User: I have a nanobody designed against a ferredoxin from Actinomycetota. How does it sit on the target?

Target sequence: MTYVIGKECVDVVEKSCMQECPVDCIYEGARSMYINPDECVDCGACKLACRVEAIYWEGDLPEDELAHLADNAAFFEQVLPGRDAPLGTPGGASTVGRIGVDTPMVAGMPANESSNHRPENR

Starting nanobody: EVQLVESGGGLVQPGRSLTLSCAASGFTLSNYVMGWYRQAPGKQRELVAAIFRRFARYADSVKGRFTISRDNAKNSIYLQMNSLRPEDTALYYCARFSIEDPGDPDVWGQGTQVTVSS

This is the structural model for those sequences.
């Protein structure tokens, strides 16, 4: 069982979920976040933390977002643009840092006009 | 060539069981969310069940009666339909969810008819 980040995260990238994941299995692309289904322990803390309600238990994923179930998995199993091997199960998002690229599906999605595009302020 | 081919439909009495099969060719089925849809006469096509890896989801109307399964070696999915009712009468389709347009399936089979009637 896993949680899935859906379309509501695209171009929003609200990162509260990363800090709440006890196994650090939520990874940052460019336009969205991705949960590693082989690392996820089904705790649900990320869903409760997400301000834009983009995170679903796989059983509650809306019908029109079901493709995100496979897409979140594909982020780790397929070779992403600019890389020479799949990410696999890195063992924690802090191990690899920001990935900075998306799956082809997310990269091809229309821009989310309500998103905040300002650089992350540190 | 990407194809989905359904089989296993037929005429059965209420309370009986059927197993539908869907063979995929031209792609690796396990990389996609796969689903069974049905369309009764005069009704909209509806999702009956979906599967990806160990995930399975069912429409409320079939939960507890239908089971979706996958056989990766045969590149196929199945729908075990138990305790069939007349309202299960429909044309059943196998479908592959798009990885380019997440809202809609992009590959459909021709469908297999299930008729539940005394």
């Amino acid at each position: 069982m896993t949680y899935v980040i859906g379309k509501e995260c695209v171009d929003v990238v609200e990162k509260s979920c990363m800090q709440e994941c006890p196994v650090d299995c939520i990874y940052e692309g460019a336009r969205s976040m991705y949960i590693n289904p082989d690392e996820c322990v089904d705790c649900g803390a990320c869903k409760l933390a997400c301000r834009v309600e983009a995170i679903y238990w796989e059983g509650d994923l809306p019908e029109d977002e079901l493709a995100h179930l496979a897409d979140n998995a594909a982020f780790f199993e397929q070779v992403l643009p600019g890389r020479d091997a799949p990410l696999g199960t890195p063992g924690g998002a802090s191990t690899v840092g920001r990935i900075g690229v998306d799956t082809p599906m997310v990269a091809g999605m229309p821009a989310n006009e309500s998103s905040n595009h300002r650089p992350e302020n540190r | 060539e990407v194809q989905l081919v359904e089989s296993g439909g037929g005429l059965v009495q209420p309370g009986r069981s059927l197993t539908l099969s869907c063979a995929a060719s031209g792609f690796t089925l396990s990389n996609y969310v796969m689903g069974w849809y049905r369309q009764a006469p005069g009704k909209q096509r509806e999702l009956v069940a979906a599967i990806f890896r160990r995930f399975a989801r069912y429409a409320d109307s079939v939960k507890g009666r239908f089971t979706i399964s996958r056989d990766n070696a045969k590149n196929s999915i199945y729908l075990q339909m138990n305790s069939l009712r007349p309202e299960d009468t429909a044309l059943y389709y196998c479908a592959r969810f798009s990885i380019e347009d997440p809202g809609d399936p992009d590959v459909w089979g021709q469908g297999t008819q299930v008729t539940v009637s005394s």

Advisor: It has no reliably predicted position, so no contacts can be assigned to it. Every structure and effect discussed here is computed, not measured. Residues are numbered sequentially along each chain, without an antibody numbering scheme.

User: The first trial changes the binder's Arg57 to Leu, in CDR2. What happens?

Advisor: The variant is predicted to bind worse than the start. A long, positively charged side chain becomes a shorter, nonpolar one, but neither design docks convincingly, so contacts cannot explain the drop.

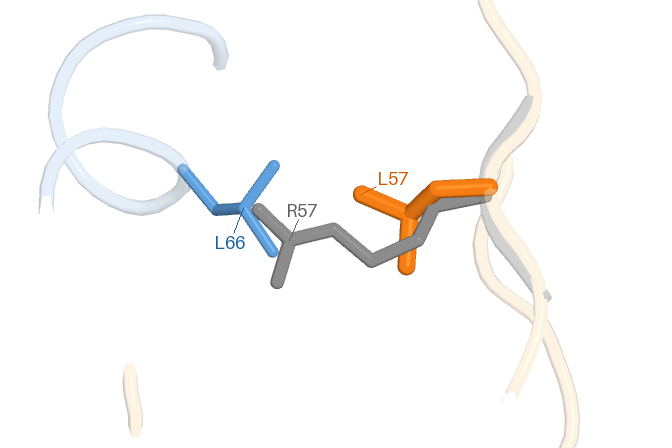
Arg57 to Leu near target Leu66, with the old binder laid onto the new pose, the old side chain gray, the new one orange and the target blue. These views use one predicted model apiece and draw its polar contacts as dashes; the discussion ignores those that don't recur across predictions.

User: What about Asn31 to Thr, Phe55 to Tyr, Ser98 to Arg and Pro102 to Val together?

Advisor: Predicted affinity is lower than for the start. These replacements span all three binding loops, adding a charge to CDR3 and removing its rigid proline. The placement stays uncertain, and no single change can be blamed.

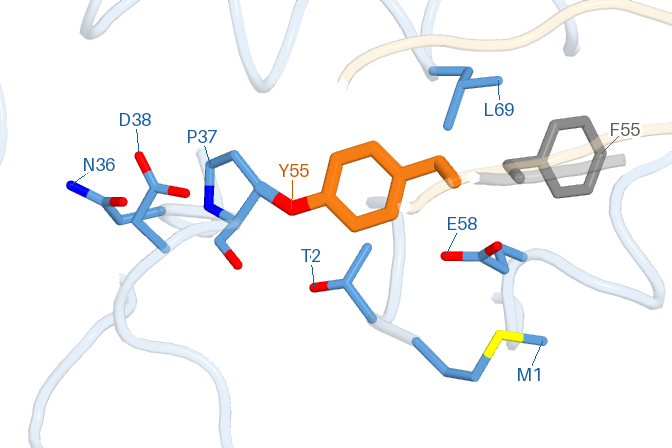
Phe55 to Tyr, with target residues including Pro37, Glu58 and Leu69.

User: And Arg57 to Tyr?

Advisor: It ranks worse than the start. Both leucine and tyrosine fall short here, which may mean that arginine's charge or hydrogen bonding matters, though there is no dependable pose to confirm it.

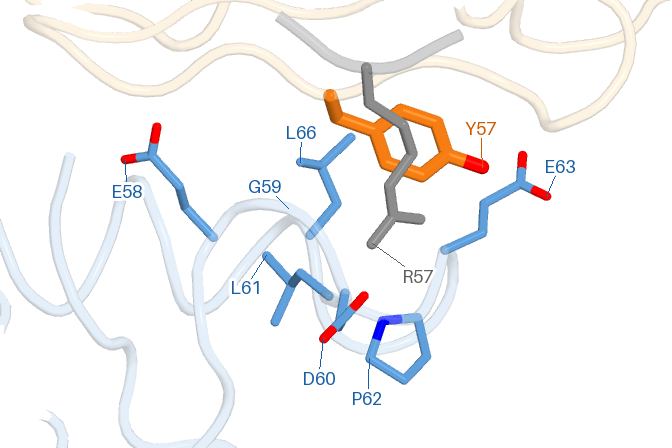
Arg57 to Tyr, with the target's Glu58 through Glu63 and Leu66.

User: How do Val33 to Thr, Phe55 to Trp, Arg57 to Trp and Pro102 to Phe fare as a set?

Advisor: They are predicted to diminish binding, so the start remains the running best. The extra aromatic bulk in CDR2 and CDR3 yields no settled interface, and the individual effects cannot be separated.

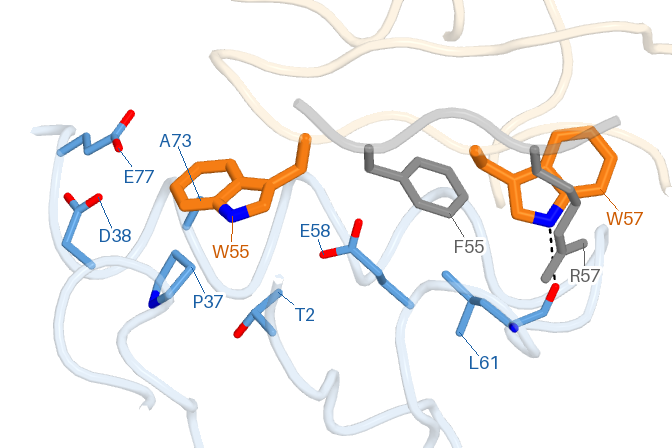
Phe55 to Trp and Arg57 to Trp, with target residues including Pro37, Glu58 and Leu61.

User: What does Phe55 to Leu do alone?

Advisor: It ranks worse than the start. Leucine keeps this CDR2 position hydrophobic but lacks the flat ring. The ring's size or shape may matter, although neither design is placed well enough to show how.

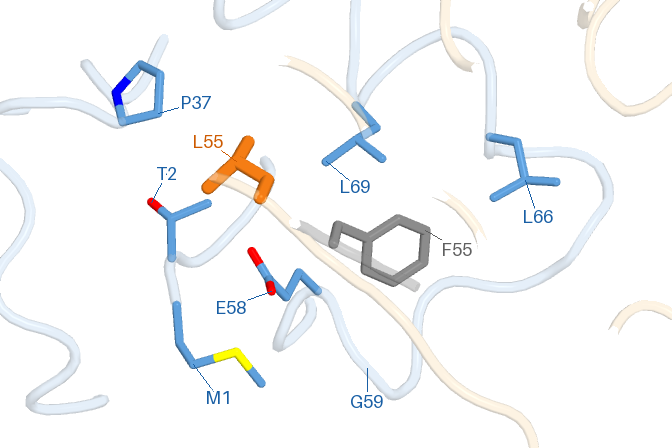
Phe55 to Leu, with target residues including Glu58, Leu66 and Leu69.

User: And Ile99 to Leu, in CDR3?

Advisor: This is predicted to boost binding greatly, and it becomes the running best. The nanobody now takes a well-defined position, with its Leu99 resting against Ala70 in a target helix. The two side chains are equally large and both nonpolar, so shape is the likely cause: leucine branches farther from the backbone and may fit better over the small alanine.

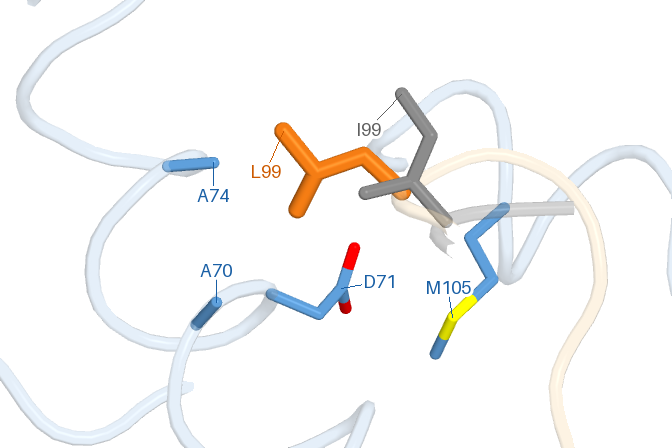
Ile99 to Leu, with target Ala70, Asp71, Ala74 and Met105.

User: What follows from Val33 to Leu, Ser98 to Asp, Leu99 to Pro and Glu100 to Phe?

Advisor: Predicted affinity is far lower than for the running best, and the defined pose is lost. Beforehand, the binder's Val33 lies against target Leu66 and Leu69, and its Leu99 against target Ala70, while its Ser98 and Glu100 only graze the surface. Proline could remove the leucine contact and distort CDR3, but this trial does not isolate it.

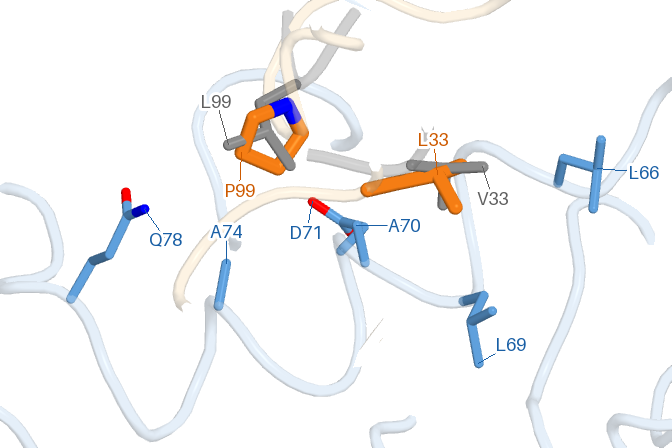
Val33 to Leu and Leu99 to Pro, with target residues including Leu66, Leu69 and Ala70.

User: How about Glu100 to His?

Advisor: Predicted binding is essentially unchanged, and the replacement is not kept. Glutamate at this CDR3 position brushes target Met105, and histidine brushes both that residue and target Pro104. Such marginal contact suggests that the negative charge is not essential.

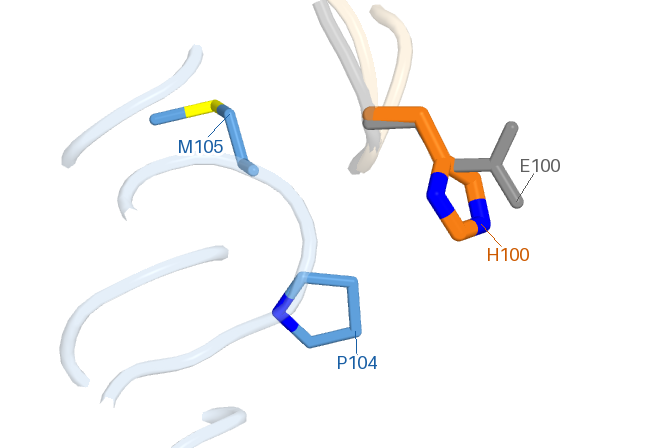
Glu100 to His, with target Pro104 and Met105.

User: What about Asn31 to Thr, Phe52 to Arg, Phe55 to Tyr and Glu100 to Ile?

Advisor: The combination ranks far worse and cannot be placed reliably. In the running best, the binder's Phe52 covers target Leu69, Ala70 and Ala73, and its Phe55 leans on target Glu58 and Leu69. The other two positions make only faint contact. Putting a charged arginine on that nonpolar helix face is a plausible cause, though any of the four may contribute.

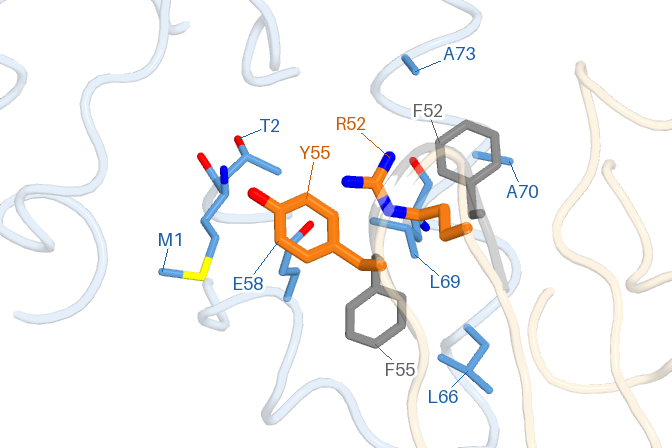
Phe55 to Tyr and Phe52 to Arg, laid onto the earlier design's pose, with target residues including Glu58, Leu69 and Ala73.

User: And Asn31 to Val, Phe52 to Pro, Glu100 to Asn and Asp101 to Asn?

Advisor: This variant is predicted to bind far worse, with no trustworthy placement. Before the change, the binder's Asn31 just reaches target Ala70, and its Glu100 and Asp101 skim target Met105. Of the four binder residues, Phe52 has the most substantial contact, so losing its ring is again a suspect, without proof.

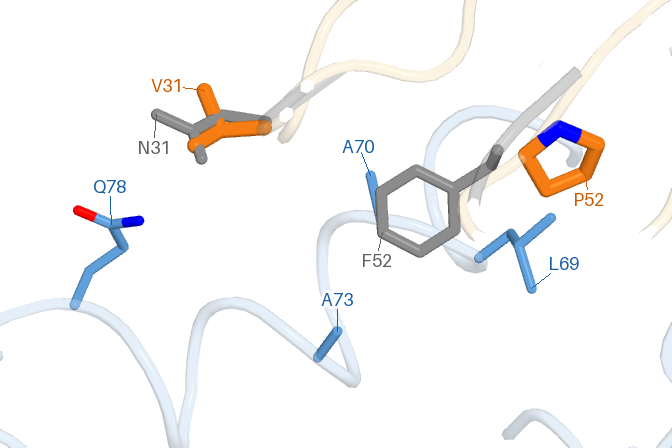
Phe52 to Pro and Asn31 to Val, laid onto the earlier design's pose, with target Leu69, Ala70, Ala73 and Gln78.

User: What does Glu100 to Ile do alone?

Advisor: Predicted affinity is higher, so Ile100 joins Leu99 in the running best. Glutamate grazes target Met105, whereas isoleucine lightly touches target Pro104 as well. Histidine reaches the same pair without benefit, so the contacts alone do not explain the gain. A nonpolar side chain may simply suit these nonpolar neighbors better.

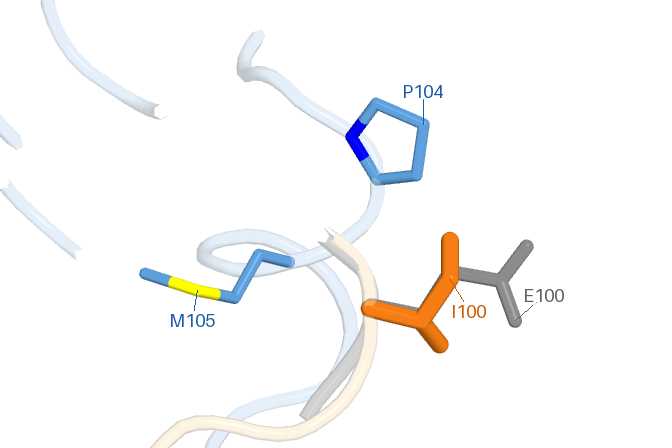
Glu100 to Ile, with target Pro104 and Met105.

User: How does Val33 to Trp fare, in CDR1?

Advisor: It is predicted to diminish binding sharply. Valine sits against target Leu69 in the running best, while the tryptophan variant has no clear docking position. The large double ring probably needs more room than the helix leaves.

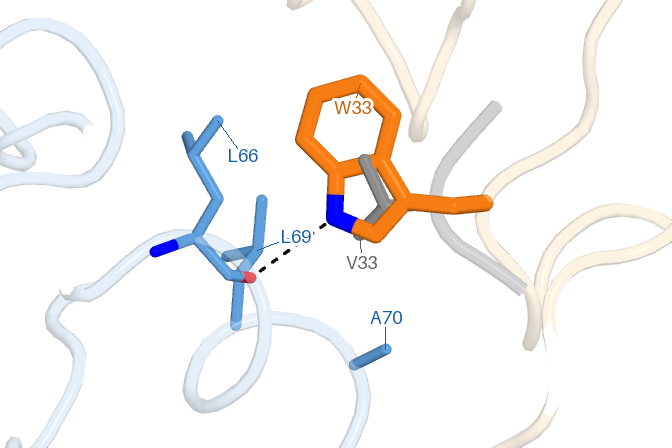
Val33 to Trp, with target Leu66, Leu69 and Ala70.

User: And Ala56 to Thr, in CDR2?

Advisor: It ranks about the same, so alanine stays. Neither side chain makes lasting contact with the target. The binder's neighboring Arg57 gains a hydrogen bond to the backbone of target Gly59, but with no evident net benefit.

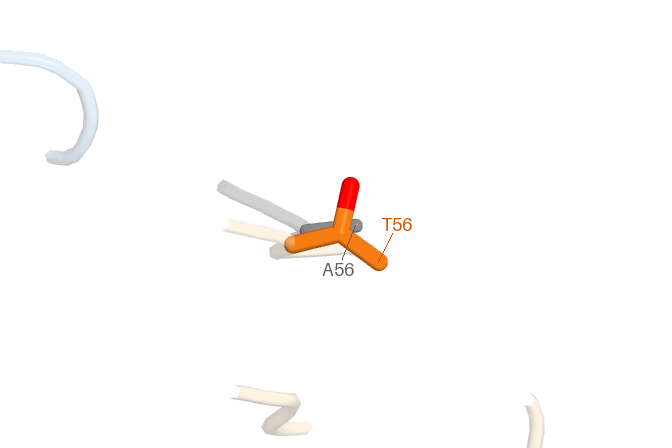
Ala56 to Thr, with no target residue close enough to be drawn.

User: What about Arg53 to Gly in the same loop?

Advisor: Predicted affinity is much lower. The binder's Arg53 lies against target Pro37 and forms salt bridges with target Asp38 and Glu77. Glycine offers neither reach nor charge and also loosens the backbone, which together could explain why the pose becomes uncertain.

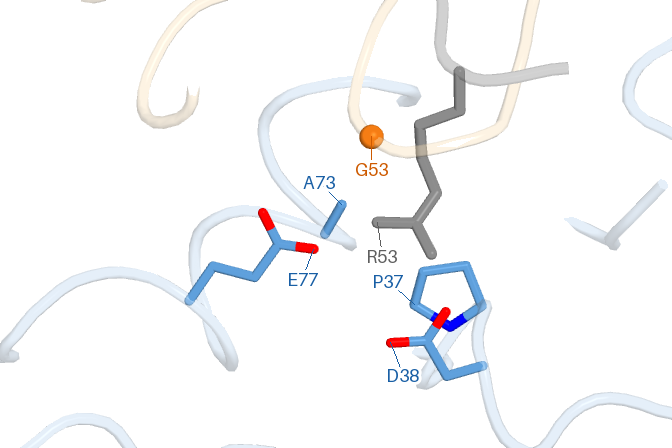
Arg53 to Gly, with target Pro37, Asp38, Ala73 and Glu77.

User: And Phe55 to Thr?

Advisor: The design is predicted to bind far worse and loses its clear placement. The phenylalanine ring presses against target Glu58 and Leu69, and small, polar threonine probably cannot cover that surface. Leucine's poorer showing in the starting design also fits a preference for the ring.

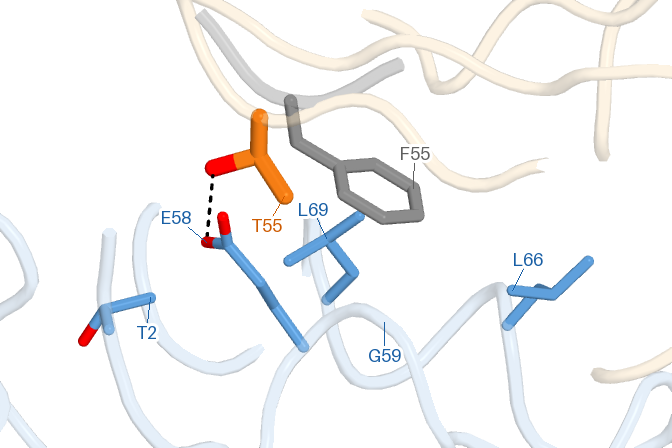
Phe55 to Thr, with target residues including Glu58, Gly59 and Leu69.

User: What happens with Val33 to Leu, Phe97 to Trp, Ile100 to Glu and Asp101 to Tyr?

Advisor: The set ranks better, and all four replacements pass into the running best. Binder position 33 shifts its contact from target Leu69 to Leu66. In CDR3, Trp97 keeps phenylalanine's contact with target Leu66 and extends to Ala67. The binder's Tyr101 grazes target Met105, as aspartate does, and also Ala67, while its Glu100 keeps isoleucine's light touch on target Pro104 and Met105.

Broader nonpolar coverage of the helix may explain the gain, but no one replacement can take credit. The binder's Arg57 also gains the hydrogen bond to target Gly59, which brings no clear advantage in the Ala56 trial.

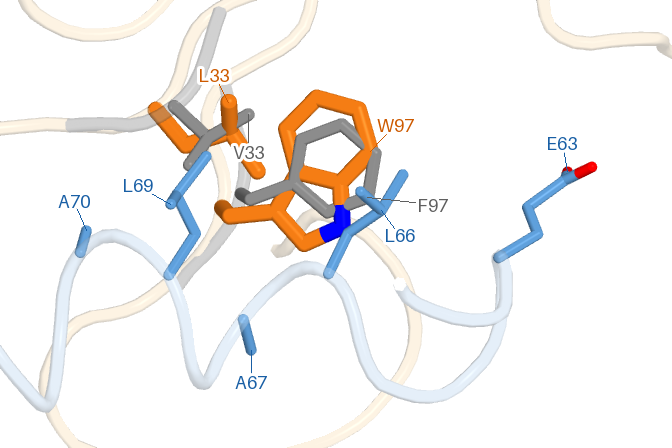
Val33 to Leu and Phe97 to Trp, with target residues including Leu66, Ala67 and Leu69.

User: How about Tyr101 to Gly?

Advisor: It is predicted to diminish binding, so tyrosine stays. Glycine still skims target Met105 but no longer reaches Ala67. Although the binder's Glu100 settles against target Pro104, its Arg53, Trp97 and Leu99 lose their close contacts with target Pro37, Leu66 and Ala70, respectively. This suggests that a flexible glycine unsettles CDR3 and the wider interface.

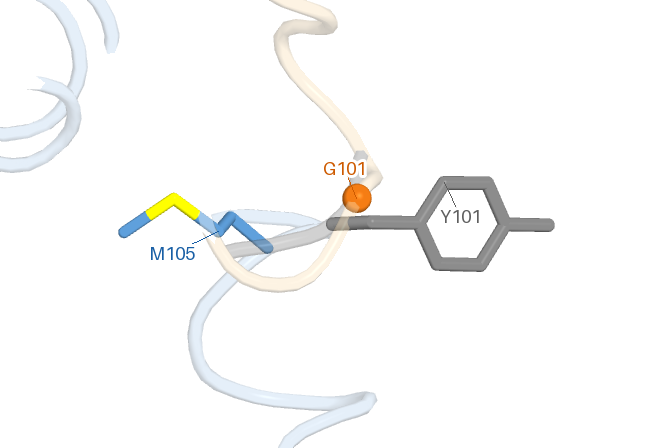
Tyr101 to Gly, with target Met105.

User: Which design ranks best overall?

Advisor: It is the one carrying Val33 to Leu, Phe97 to Trp, Ile99 to Leu and Asp101 to Tyr, with position 100 back at its original glutamate. It ranks far better than the start and has a confidently predicted interface.

Its sequence is: EVQLVESGGGLVQPGRSLTLSCAASGFTLSNYLMGWYRQAPGKQRELVAAIFRRFARYADSVKGRFTISRDNAKNSIYLQMNSLRPEDTALYYCARWSLEYPGDPDVWGQGTQVTVSS

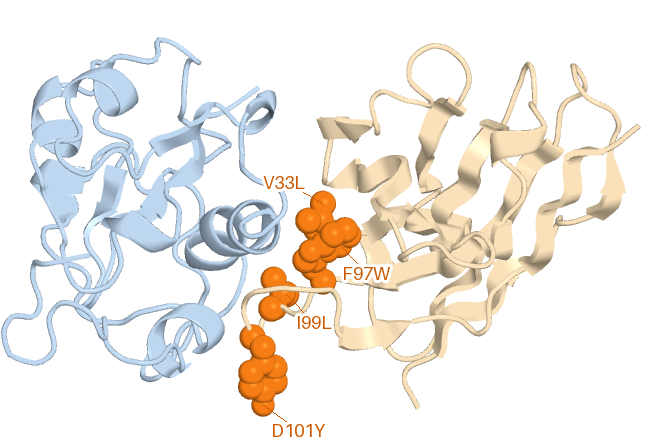
The whole final complex, with the target pale blue, the binder pale orange and side chains that differ from the start as orange spheres.

User: What does this target want from a binder?

Advisor: The predictions favor well-fitted hydrophobic side chains along the target's helical face of Leu66, Ala67, Leu69, Ala70 and Ala73. The binder covers it with aromatic Phe52, Phe55 and Trp97 and aliphatic Leu33 and Leu99. Leu99 has strong support as a single replacement, while Leu33 and Trp97 are supported only as part of a group.

Around that core, the modelled interface uses two binder arginines: Arg53 pairs with target Asp38, and Arg57 hydrogen bonds to the backbone of target Gly59 and Leu61. The binder's framework Leu47 meets target Glu63, and its Pro102 rests on target Met105 and Met109. Binder positions 56 and 100 appear more tolerant.

On the binder, the predictions argue against glycine at 53 or 101, smaller side chains at 55, tryptophan at 33, and leucine or tyrosine at 57. Replacing Phe52 or putting proline at 99 also looks unfavorable, though that evidence comes only from combined replacements.